The binder, an antibody Fv, covers a helix of a bacterial Roadblock/LC7 domain-containing protein, together with a neighboring strand and the loop that follows it. All structures and binding outcomes here are computational predictions, and none comes from an assay.

Target sequence: MKLHPEAEAFCREKLGGLIDRCEGAYGAILSTIDGNELTAATQRELPTSRIAAMSSSLVALGETMAREARQQACKFVIVENSDGYAVTMRITPRLVLTSFAGKQANLGMLLSSSRATADVIASSVKTS

Starting design: VH: EVQLQQSGAELVRPGASVKLSCTASGFDDKNVYLHWVKQRPEQGLEWIGRINPANGFKRYAPKFQDKATITADTSSNTAYLQLSSLTSEDTAVYYCTRSDYTKLNLPYYWGQGTTLTVSS VL: DIQMTQTTSSLSASLGDRVTISCRASQDISDEVNWYQQKPDGTVKLLIYYASKLHSGVPSRFSGSGSGTDYSLTISNLEQEDIATYFCQQSFSSPATFGGGTKLEIK

Predicted structure:
């Protein structure tokens, strides 16, 4: 799957908005469930193609765990690290959003901003 | 062919306000950040702040939050820096710079600079 | 805020010399350091980003190195056009911050 240039620019704009609104956020990546990077907005050097592949695996495992634990839908996969957070979520049947923030970031703000961004992209990409 | 064209030199009195401009041309994409950077004589460079023209979101260095106002007009591809309550400390060259969404803290393209002189 | 320190404010060297300009960050910035050249006319250009990556169109006599908190810019085979002030800058976190600059003169 590839985004049309206009859709890619729109999605990248929304990823930039996530970084703008969430203090401490330094990366946001839109990818396919198959692990292919579509577009990204970053403050730091990130291996965005490799992260896209890892995000696909994280979503698959999170969804499997939710089913096995009878917890219905998986909303987020959260990785809390020594120096920050990574949040991955499926936003459509085909699309995944992954965001990164530093240790000083508010995790609640990262989650809510990521969900808001995901919802905008999901509604707009389907109509394009 | 790409340019960041800044407005001309300004001579202003203490206590006044000034508005500097920076017009972008020849750039193909709209996923950008515009920044302002201050340089006093014999001083290093100081980042003032940036604006995302697409959504109007602004971020300022703490030192400049009460001094500077950054705005943008997407219809004219122009960013503005307004400085208020001018003092001799505001005498400097002001640069407009551009980064993109892949390295938003990397101002890789710079305008020619605008000299501001604050003198009685 | 991350402070960037260039302890050498000016430097004199001869044509053909190898010159190294140092920069230290107040914390680990994971190679997120960039180097700029400011010519005497005020023109500013990016030279090096991500500690060691050469920006497009920059001569290969410029190189960057370092890690953690300590970084440097090296100019090999110094030329007359290299008369400039050199600044480091961190892109690790907001606000972006610059070193105080190192002015390079040819003797």
């Amino acid at each position: 799957m590839k985004l049309h240039p206009e859709a890619e620019a729109f999605c990248r704009e929304k990823l930039g908005g996530l970084i703008d609104r969430c203090e401490g956020a330094y990366g946001a990546i839109l990818s396919t469930i198959d692990g292919n990077e579509l577009t990204a907005a970053t403050q730091r050097e990130l291996p965005t193609s490799r992260i896209a592949a890892m995000s696909s695996s994280l979503v698959a495992l999170g969804e499997t765990m939710a089913r096995e634990a009878r917890q219905q839908a998986c909303k987020f996969v959260i990785v809390e690290n020594s120096d920050g957070y990574a949040v991955t979520m499926r936003i459509t049947p085909r699309l995944v959003l992954t965001s990164f923030a530093g240790k000083q970031a508010n995790l609640g703000m990262l989650l809510s901003s990521s969900r808001a961004t995901a919802d905008v992209i999901a509604s707009s990409v389907k109509t394009s | 062919e790409v340019q960041l064209q800044q407005s001309g030199a300004e001579l202003v009195r203490p206590g006044a306000s000034v508005k500097l401009s920076c017009t972008a041309s020849g750039f193909d994409d709209k996923n950008v950040y515009l920044h302002w950077v201050k340089q006093r004589p014999e001083q290093g460079l100081e980042w003032i702040g940036r604006i995302n023209p697409a959504n109007g979101f602004k971020r300022y260095a703490p030192k400049f939050q009460d001094k500077a106002t950054i705005t943008a007009d997407t219809s004219s591809n122009t960013a503005y820096l307004q400085l208020s309550s001018l003092t001799s400390e505001d005498t400097a060259v002001y640069y407009c710079t551009r980064s993109d969404y892949t390295k938003l803290n990397l101002p890789y393209y710079w305008g020619q600079g605008t000299t501001l002189t604050v003198s009685s | 805020d991350i402070q960037m320190t260039q302890t050498t404010s000016s430097l004199s060297a001869s044509l053909g010399d190898r010159v190294t300009i140092s920069c230290r960050a107040s914390q680990d910035i994971s190679d997120e350091v960039n180097w700029y050249q400011q010519k005497p006319d005020g023109t500013v250009k990016l030279l090096i980003y991500y500690a060691s990556k050469l920006h497009s169109g920059v001569p290969s006599r410029f190189s960057g190195s370092g890690s953690g908190t300590d970084y440097s810019l090296t100019i090999s085979n110094l030329e007359q056009e290299d008369i400039a002030t050199y600044f480091c800058q961190q892109s690790f976190s907001s606000p972006a911050t610059f070193g105080g600059g190192t002015k390079l003169e040819i003797k």

Residues are numbered sequentially along each chain, not by an antibody scheme. At the outset, heavy-chain CDR-H1 and CDR-H2 face the target's helix, CDR-H3 pairs with the backbone of target Thr42, and the light chain meets target Arg44 and Glu45. Each step is compared with the reference, the best design so far.

Step 1, heavy-chain N52R, is computed to be strongly unfavorable. Asn52 in CDR-H2 hydrogen-bonds to target Asp20 and packs against it, whereas the arginine variant cannot be placed reliably on the target. The charge would suit Asp20, so the long side chain may simply lack room.

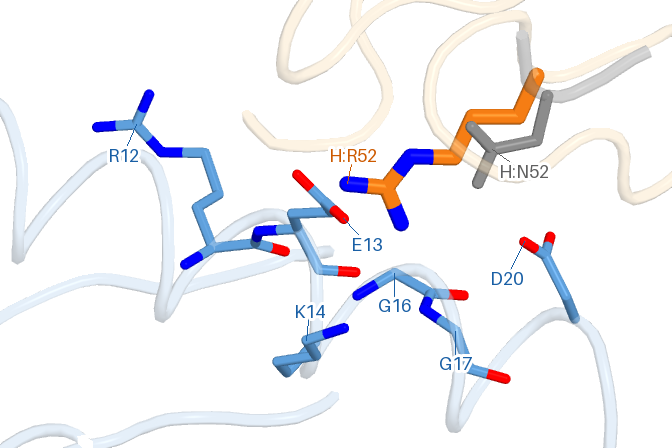
Heavy-chain N52R, laid onto the earlier design's pose near target Glu13, Gly16 and Asp20, with the old side chain gray, the new one orange and target residues blue. Throughout, dashed lines are the polar contacts of just the one model drawn; the description keeps to bonds found in a majority of the models.

Step 2 combines heavy-chain K30R with light-chain E32N and is expected to enhance affinity. Lys30 in CDR-H1 has no stable contact, but arginine reaches target Ala9. In CDR-L1, asparagine keeps the hydrogen bond from Glu32 to the target's Glu45 backbone and gives up packing on Arg44. Removing an acid near Glu45 may help, though the two effects cannot be separated. Heavy-chain Asn105 gains a backbone bond with target Gln43, while heavy-chain Leu104 leaves target Ile19. Both substitutions enter the reference.

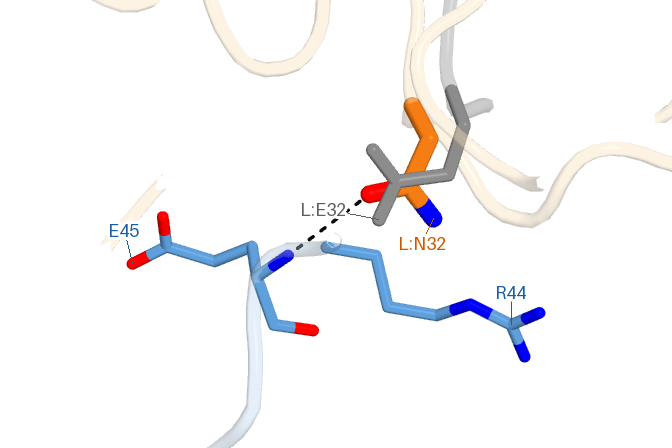
Light-chain E32N beside target Arg44 and Glu45.

In step 3, heavy-chain A54S is predicted to be harmless but no improvement. Both small side chains rest against target Glu13, and the hydroxyl finds no partner. Heavy-chain Tyr33 loses its bond to the target's Gly16 backbone, at little apparent cost. Ala54 stays.

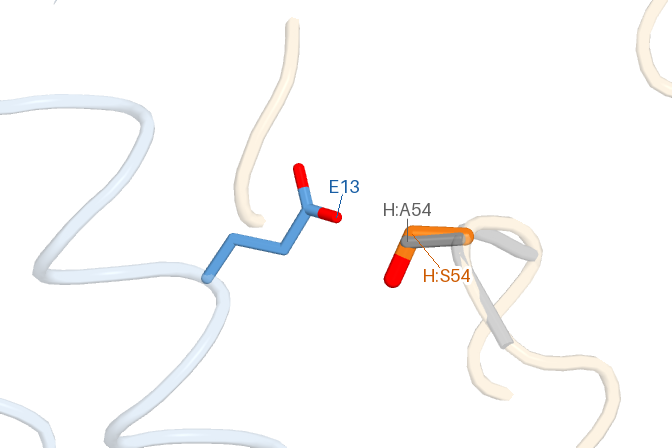
Heavy-chain A54S next to target Glu13.

Heavy-chain N52D, step 4, is expected to reduce affinity sharply. The bond and packing with target Asp20 give way to an uncertain binding pose. Aspartate matches asparagine in size, so repulsion from Asp20 is the likely cause. With both charged replacements set aside, a compact neutral amide appears to suit this position.

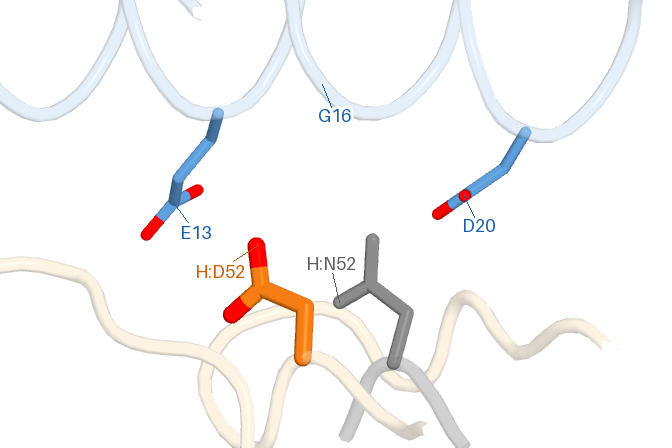
Heavy-chain N52D near target Glu13, Gly16 and Asp20.

The calculation disfavors step 5, heavy-chain R30S. Arginine packs on target Ala9, while the short serine only grazes Glu13. The heavy chain also loses the Tyr33 bond to target Gly16, the Lys103 salt bridge to Glu45 and the Asn105 backbone bond with Gln43. Arg30 may help seat the whole interface, and it is retained.

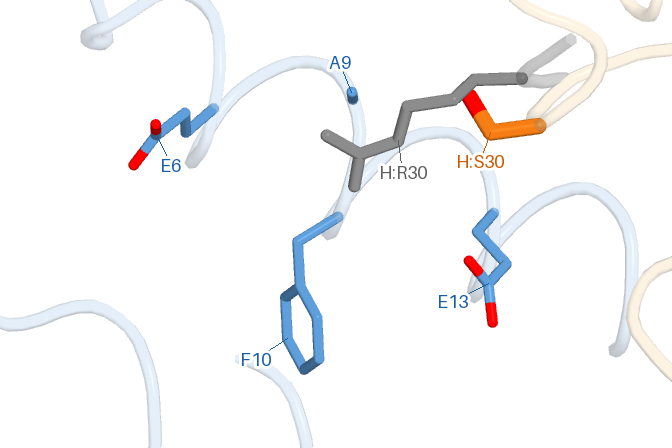
Heavy-chain R30S with target Glu6, Ala9, Phe10 and Glu13.

Step 6, heavy-chain L104I, is predicted to be helpful. Like leucine, isoleucine at this CDR-H3 position makes a backbone hydrogen bond with target Thr42 and packs on Gln43, but it adds packing on Ile19 and Thr42. Its branch close to the backbone probably fits better between helix and strand, and suits an extended conformation. Ile104 joins the reference.

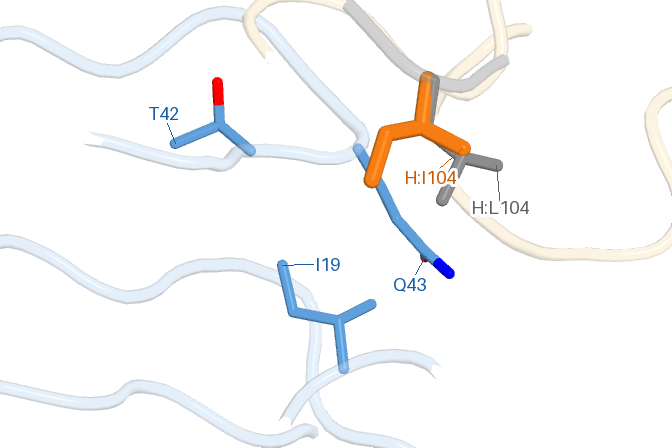
Heavy-chain L104I among target Ile19, Thr42 and Gln43.

For step 7, heavy-chain N55E, the computed effect is unfavorable. Asn55 in CDR-H2 hydrogen-bonds to target Asp20. Glutamate instead forms salt bridges with Lys14 and Arg21 and lies against the like-charged Glu13. New bonds also link heavy-chain Arg59 to the target's Ile19 backbone and light-chain Ser94 to Gln43. These gains apparently fail to offset the repulsion and the lost Asp20 bond, so Asn55 remains.

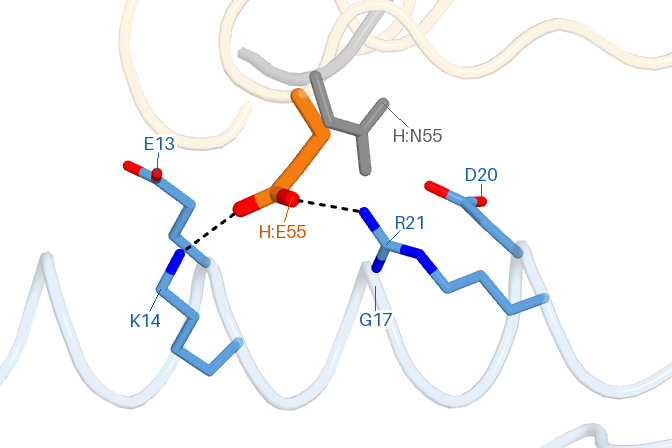
Heavy-chain N55E with target Glu13, Lys14, Asp20 and Arg21.

Heavy-chain F57Y in step 8 leaves predicted affinity essentially unchanged. Either ring packs on target Asp20 and Arg21, and the added hydroxyl makes no new bond. The reference keeps Phe57.

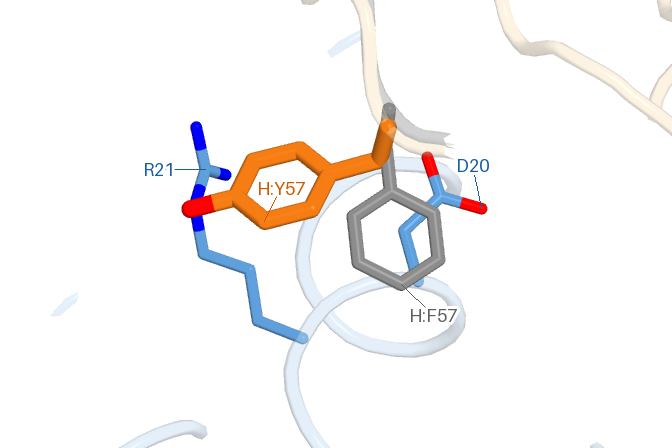
Heavy-chain F57Y against target Asp20 and Arg21.

Step 9, heavy-chain R50Y, is favored by the calculation. Arg50 in CDR-H2 only brushes target Gln43, whereas tyrosine packs on Asp20 and hydrogen-bonds to it. The rigid ring probably presents a donor where the flexible arginine does not. In CDR-H1, the Arg30 backbone gains a bond to target Arg12, and Asn31 loses one to the Ala9 backbone. Tyr50 is carried forward.

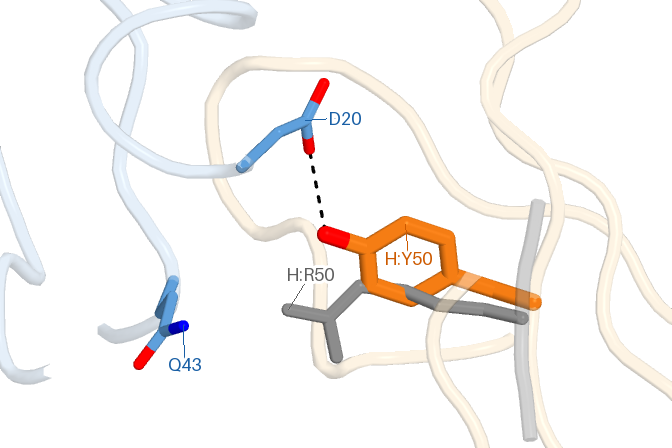
Heavy-chain R50Y with target Asp20 and Gln43.

Step 10 pairs heavy-chain F57S with light-chain F92Y and is predicted to be very harmful. Serine bonds to target Asp20 but abandons the ring's packing on Arg21. Heavy-chain Asn52 and Asn55 lose their Asp20 bonds, Asn55 turning to the Glu13 backbone, and Tyr33 loses its bond to Gly16. Light-chain Tyr92 keeps the phenylalanine's backbone bond and packing with target Arg44. The disruption points toward the missing ring at 57, although neither substitution is tested alone. Both are dropped.

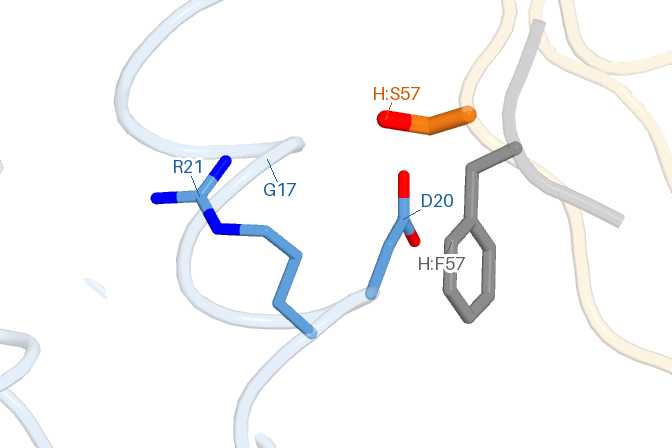
Heavy-chain F57S near target Gly17, Asp20 and Arg21.

Heavy-chain R30L and K103R together, step 11, are expected to reduce affinity. In the current reference, Arg30 forms salt bridges with target Glu6 and Glu13 in addition to its Ala9 and Arg12 contacts, and leucine holds none of these. In CDR-H3, Arg103 keeps the lysine's backbone bond with target Thr42 and salt bridge to Glu45, but not its packing there. Light-chain Asn32 loses the packing on Arg44 that it had regained. Position 30 is the likelier cause, and the pair is discarded.

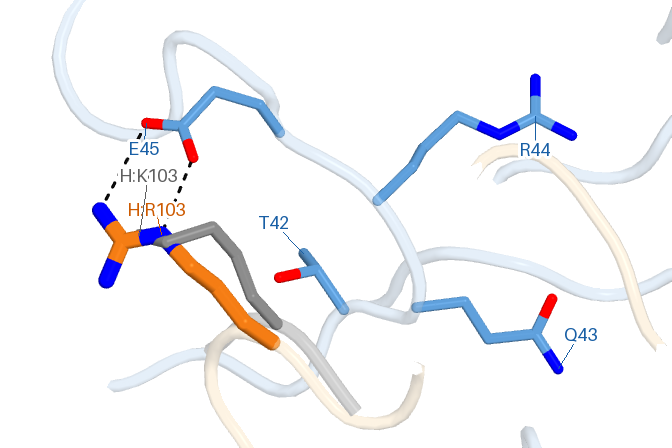
Heavy-chain K103R along target Thr42, Gln43, Arg44 and Glu45.

Step 12, heavy-chain K103R with light-chain F92E, is computed to be about neutral. Arg103 preserves the salt bridge to target Glu45 but loses the packing and the Thr42 backbone bond. Glu92 in CDR-L3 retains the phenylalanine's contacts with target Arg44 and adds a salt bridge. Gain and loss may cancel, and the reference stands.

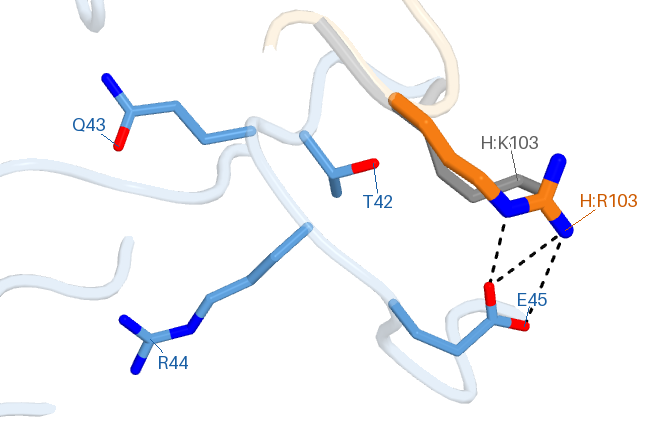
Heavy-chain K103R beside the target segment from Thr42 to Glu45.

In step 13, heavy-chain R30F is disfavored by the calculation. Phenylalanine makes no lasting contact in place of the arginine's links to target Glu6, Ala9, Arg12 and Glu13. Heavy-chain Asp29 gains a salt bridge and Asn31 a hydrogen bond with Arg12, but bulk without charge seems a poor match for this acidic patch. Arg30 stays.

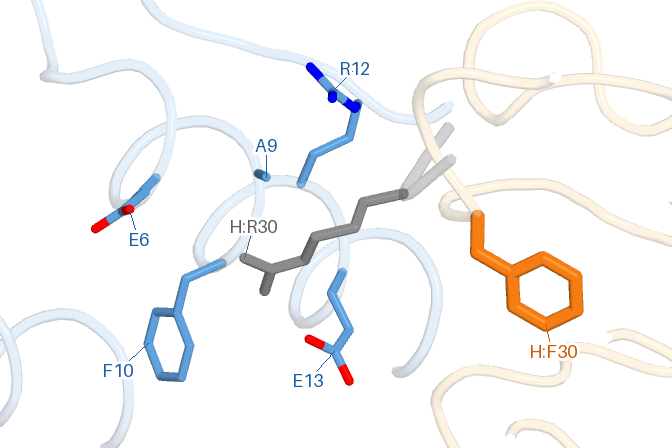
Heavy-chain R30F near target Glu6, Ala9, Arg12 and Glu13.

A large loss of affinity is predicted for step 14, light-chain S91T. Serine and threonine in CDR-L3 both make only marginal contact with target Gln43 and Arg44. Farther off, heavy-chain Arg30 trades its backbone bond to target Arg12 for packing on Glu13, and Asn31 bonds to Arg12. These shifts do not explain so large a penalty. Ser91 is kept.

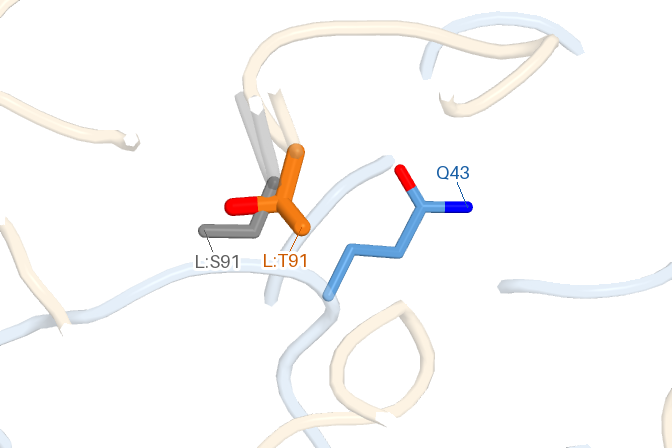
Light-chain S91T near target Gln43.

Step 15, heavy-chain R30V, is computed to be unfavorable and is not adopted. Valine loses the salt bridges to target Glu6 and Glu13, along with the arginine's other contacts. Since lysine, serine, leucine and phenylalanine also scarcely engage the target, this position probably needs the reach and guanidinium group of arginine.

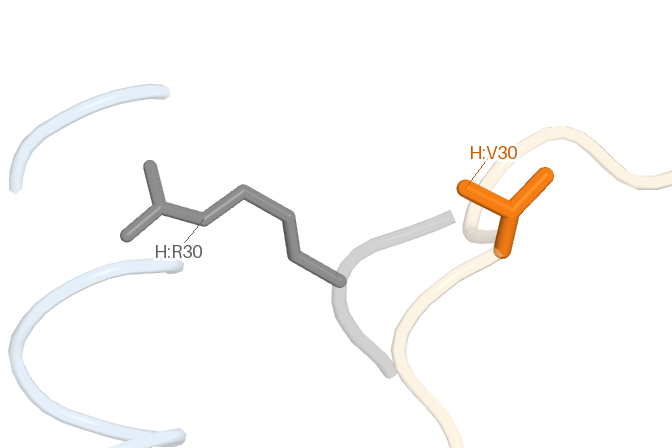
Heavy-chain R30V, with the old binder laid onto the new pose and no target residue close enough to draw.

Step 16 joins heavy-chain Y50I and N55L and is expected to reduce affinity greatly. Tyr50 and Asn55 each hydrogen-bond to target Asp20. Isoleucine falls out of contact, leucine packs on Glu13 instead, and the heavy-chain Arg30 backbone loses its bond to Arg12. Depriving a covered carboxylate of donors is a plausible cause, though the share of each substitution is unknown. Neither is kept.

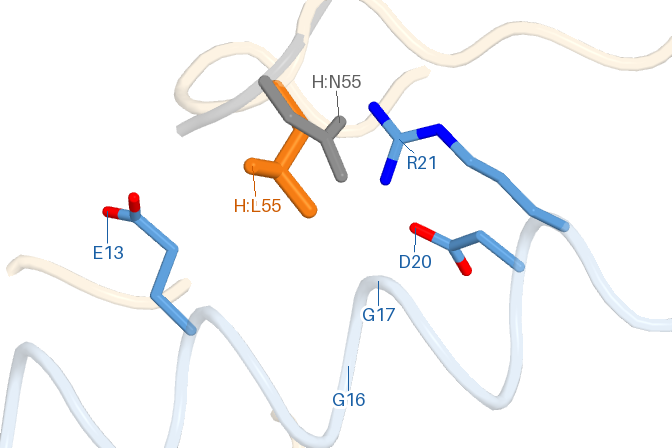
Heavy-chain N55L with target Glu13, Gly17, Asp20 and Arg21.

The best design is the reference from step 9, carrying heavy-chain K30R, R50Y and L104I and light-chain E32N. It is predicted to bind far better than the starting design, with a confidently modelled interface.

Final design: VH: EVQLQQSGAELVRPGASVKLSCTASGFDDRNVYLHWVKQRPEQGLEWIGYINPANGFKRYAPKFQDKATITADTSSNTAYLQLSSLTSEDTAVYYCTRSDYTKINLPYYWGQGTTLTVSS VL: DIQMTQTTSSLSASLGDRVTISCRASQDISDNVNWYQQKPDGTVKLLIYYASKLHSGVPSRFSGSGSGTDYSLTISNLEQEDIATYFCQQSFSSPATFGGGTKLEIK

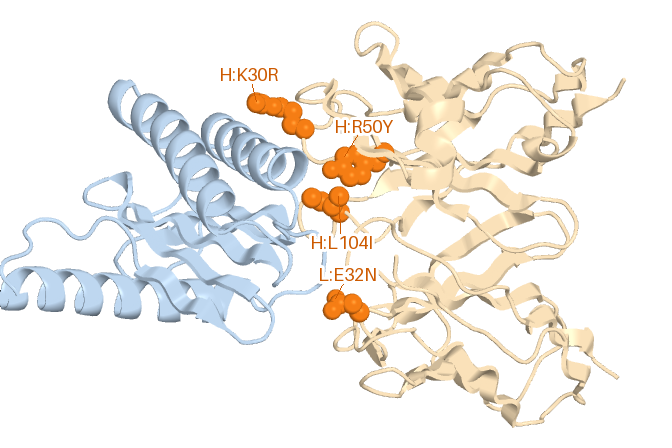
The whole final complex, with the target pale blue, the binder pale orange and side chains that differ from the start as orange spheres.

The predictions favor surrounding target Asp20 with neutral hydrogen-bond donors, namely heavy-chain Tyr33, Tyr50, Asn52 and Asn55, with an aromatic ring at 57 lying over Asp20 and Arg21. They favor arginine at heavy-chain 30 for target Glu6 and Glu13. Heavy-chain residues 101 to 105 pair with the backbone of target Thr42 and Gln43, with Tyr101 against the helix and Ile104 reaching Ile19. In the modelled complex, heavy-chain Lys103 and light-chain Lys53 balance target Glu45, while light-chain Asn32 and Phe92 hold the Arg44–Glu45 loop.

The calculations argue against charge at heavy-chain 52, an acid at 55, uncharged residues at 30, aliphatic replacements for the Asp20 donors and even the small enlargement of light-chain Ser91 to threonine.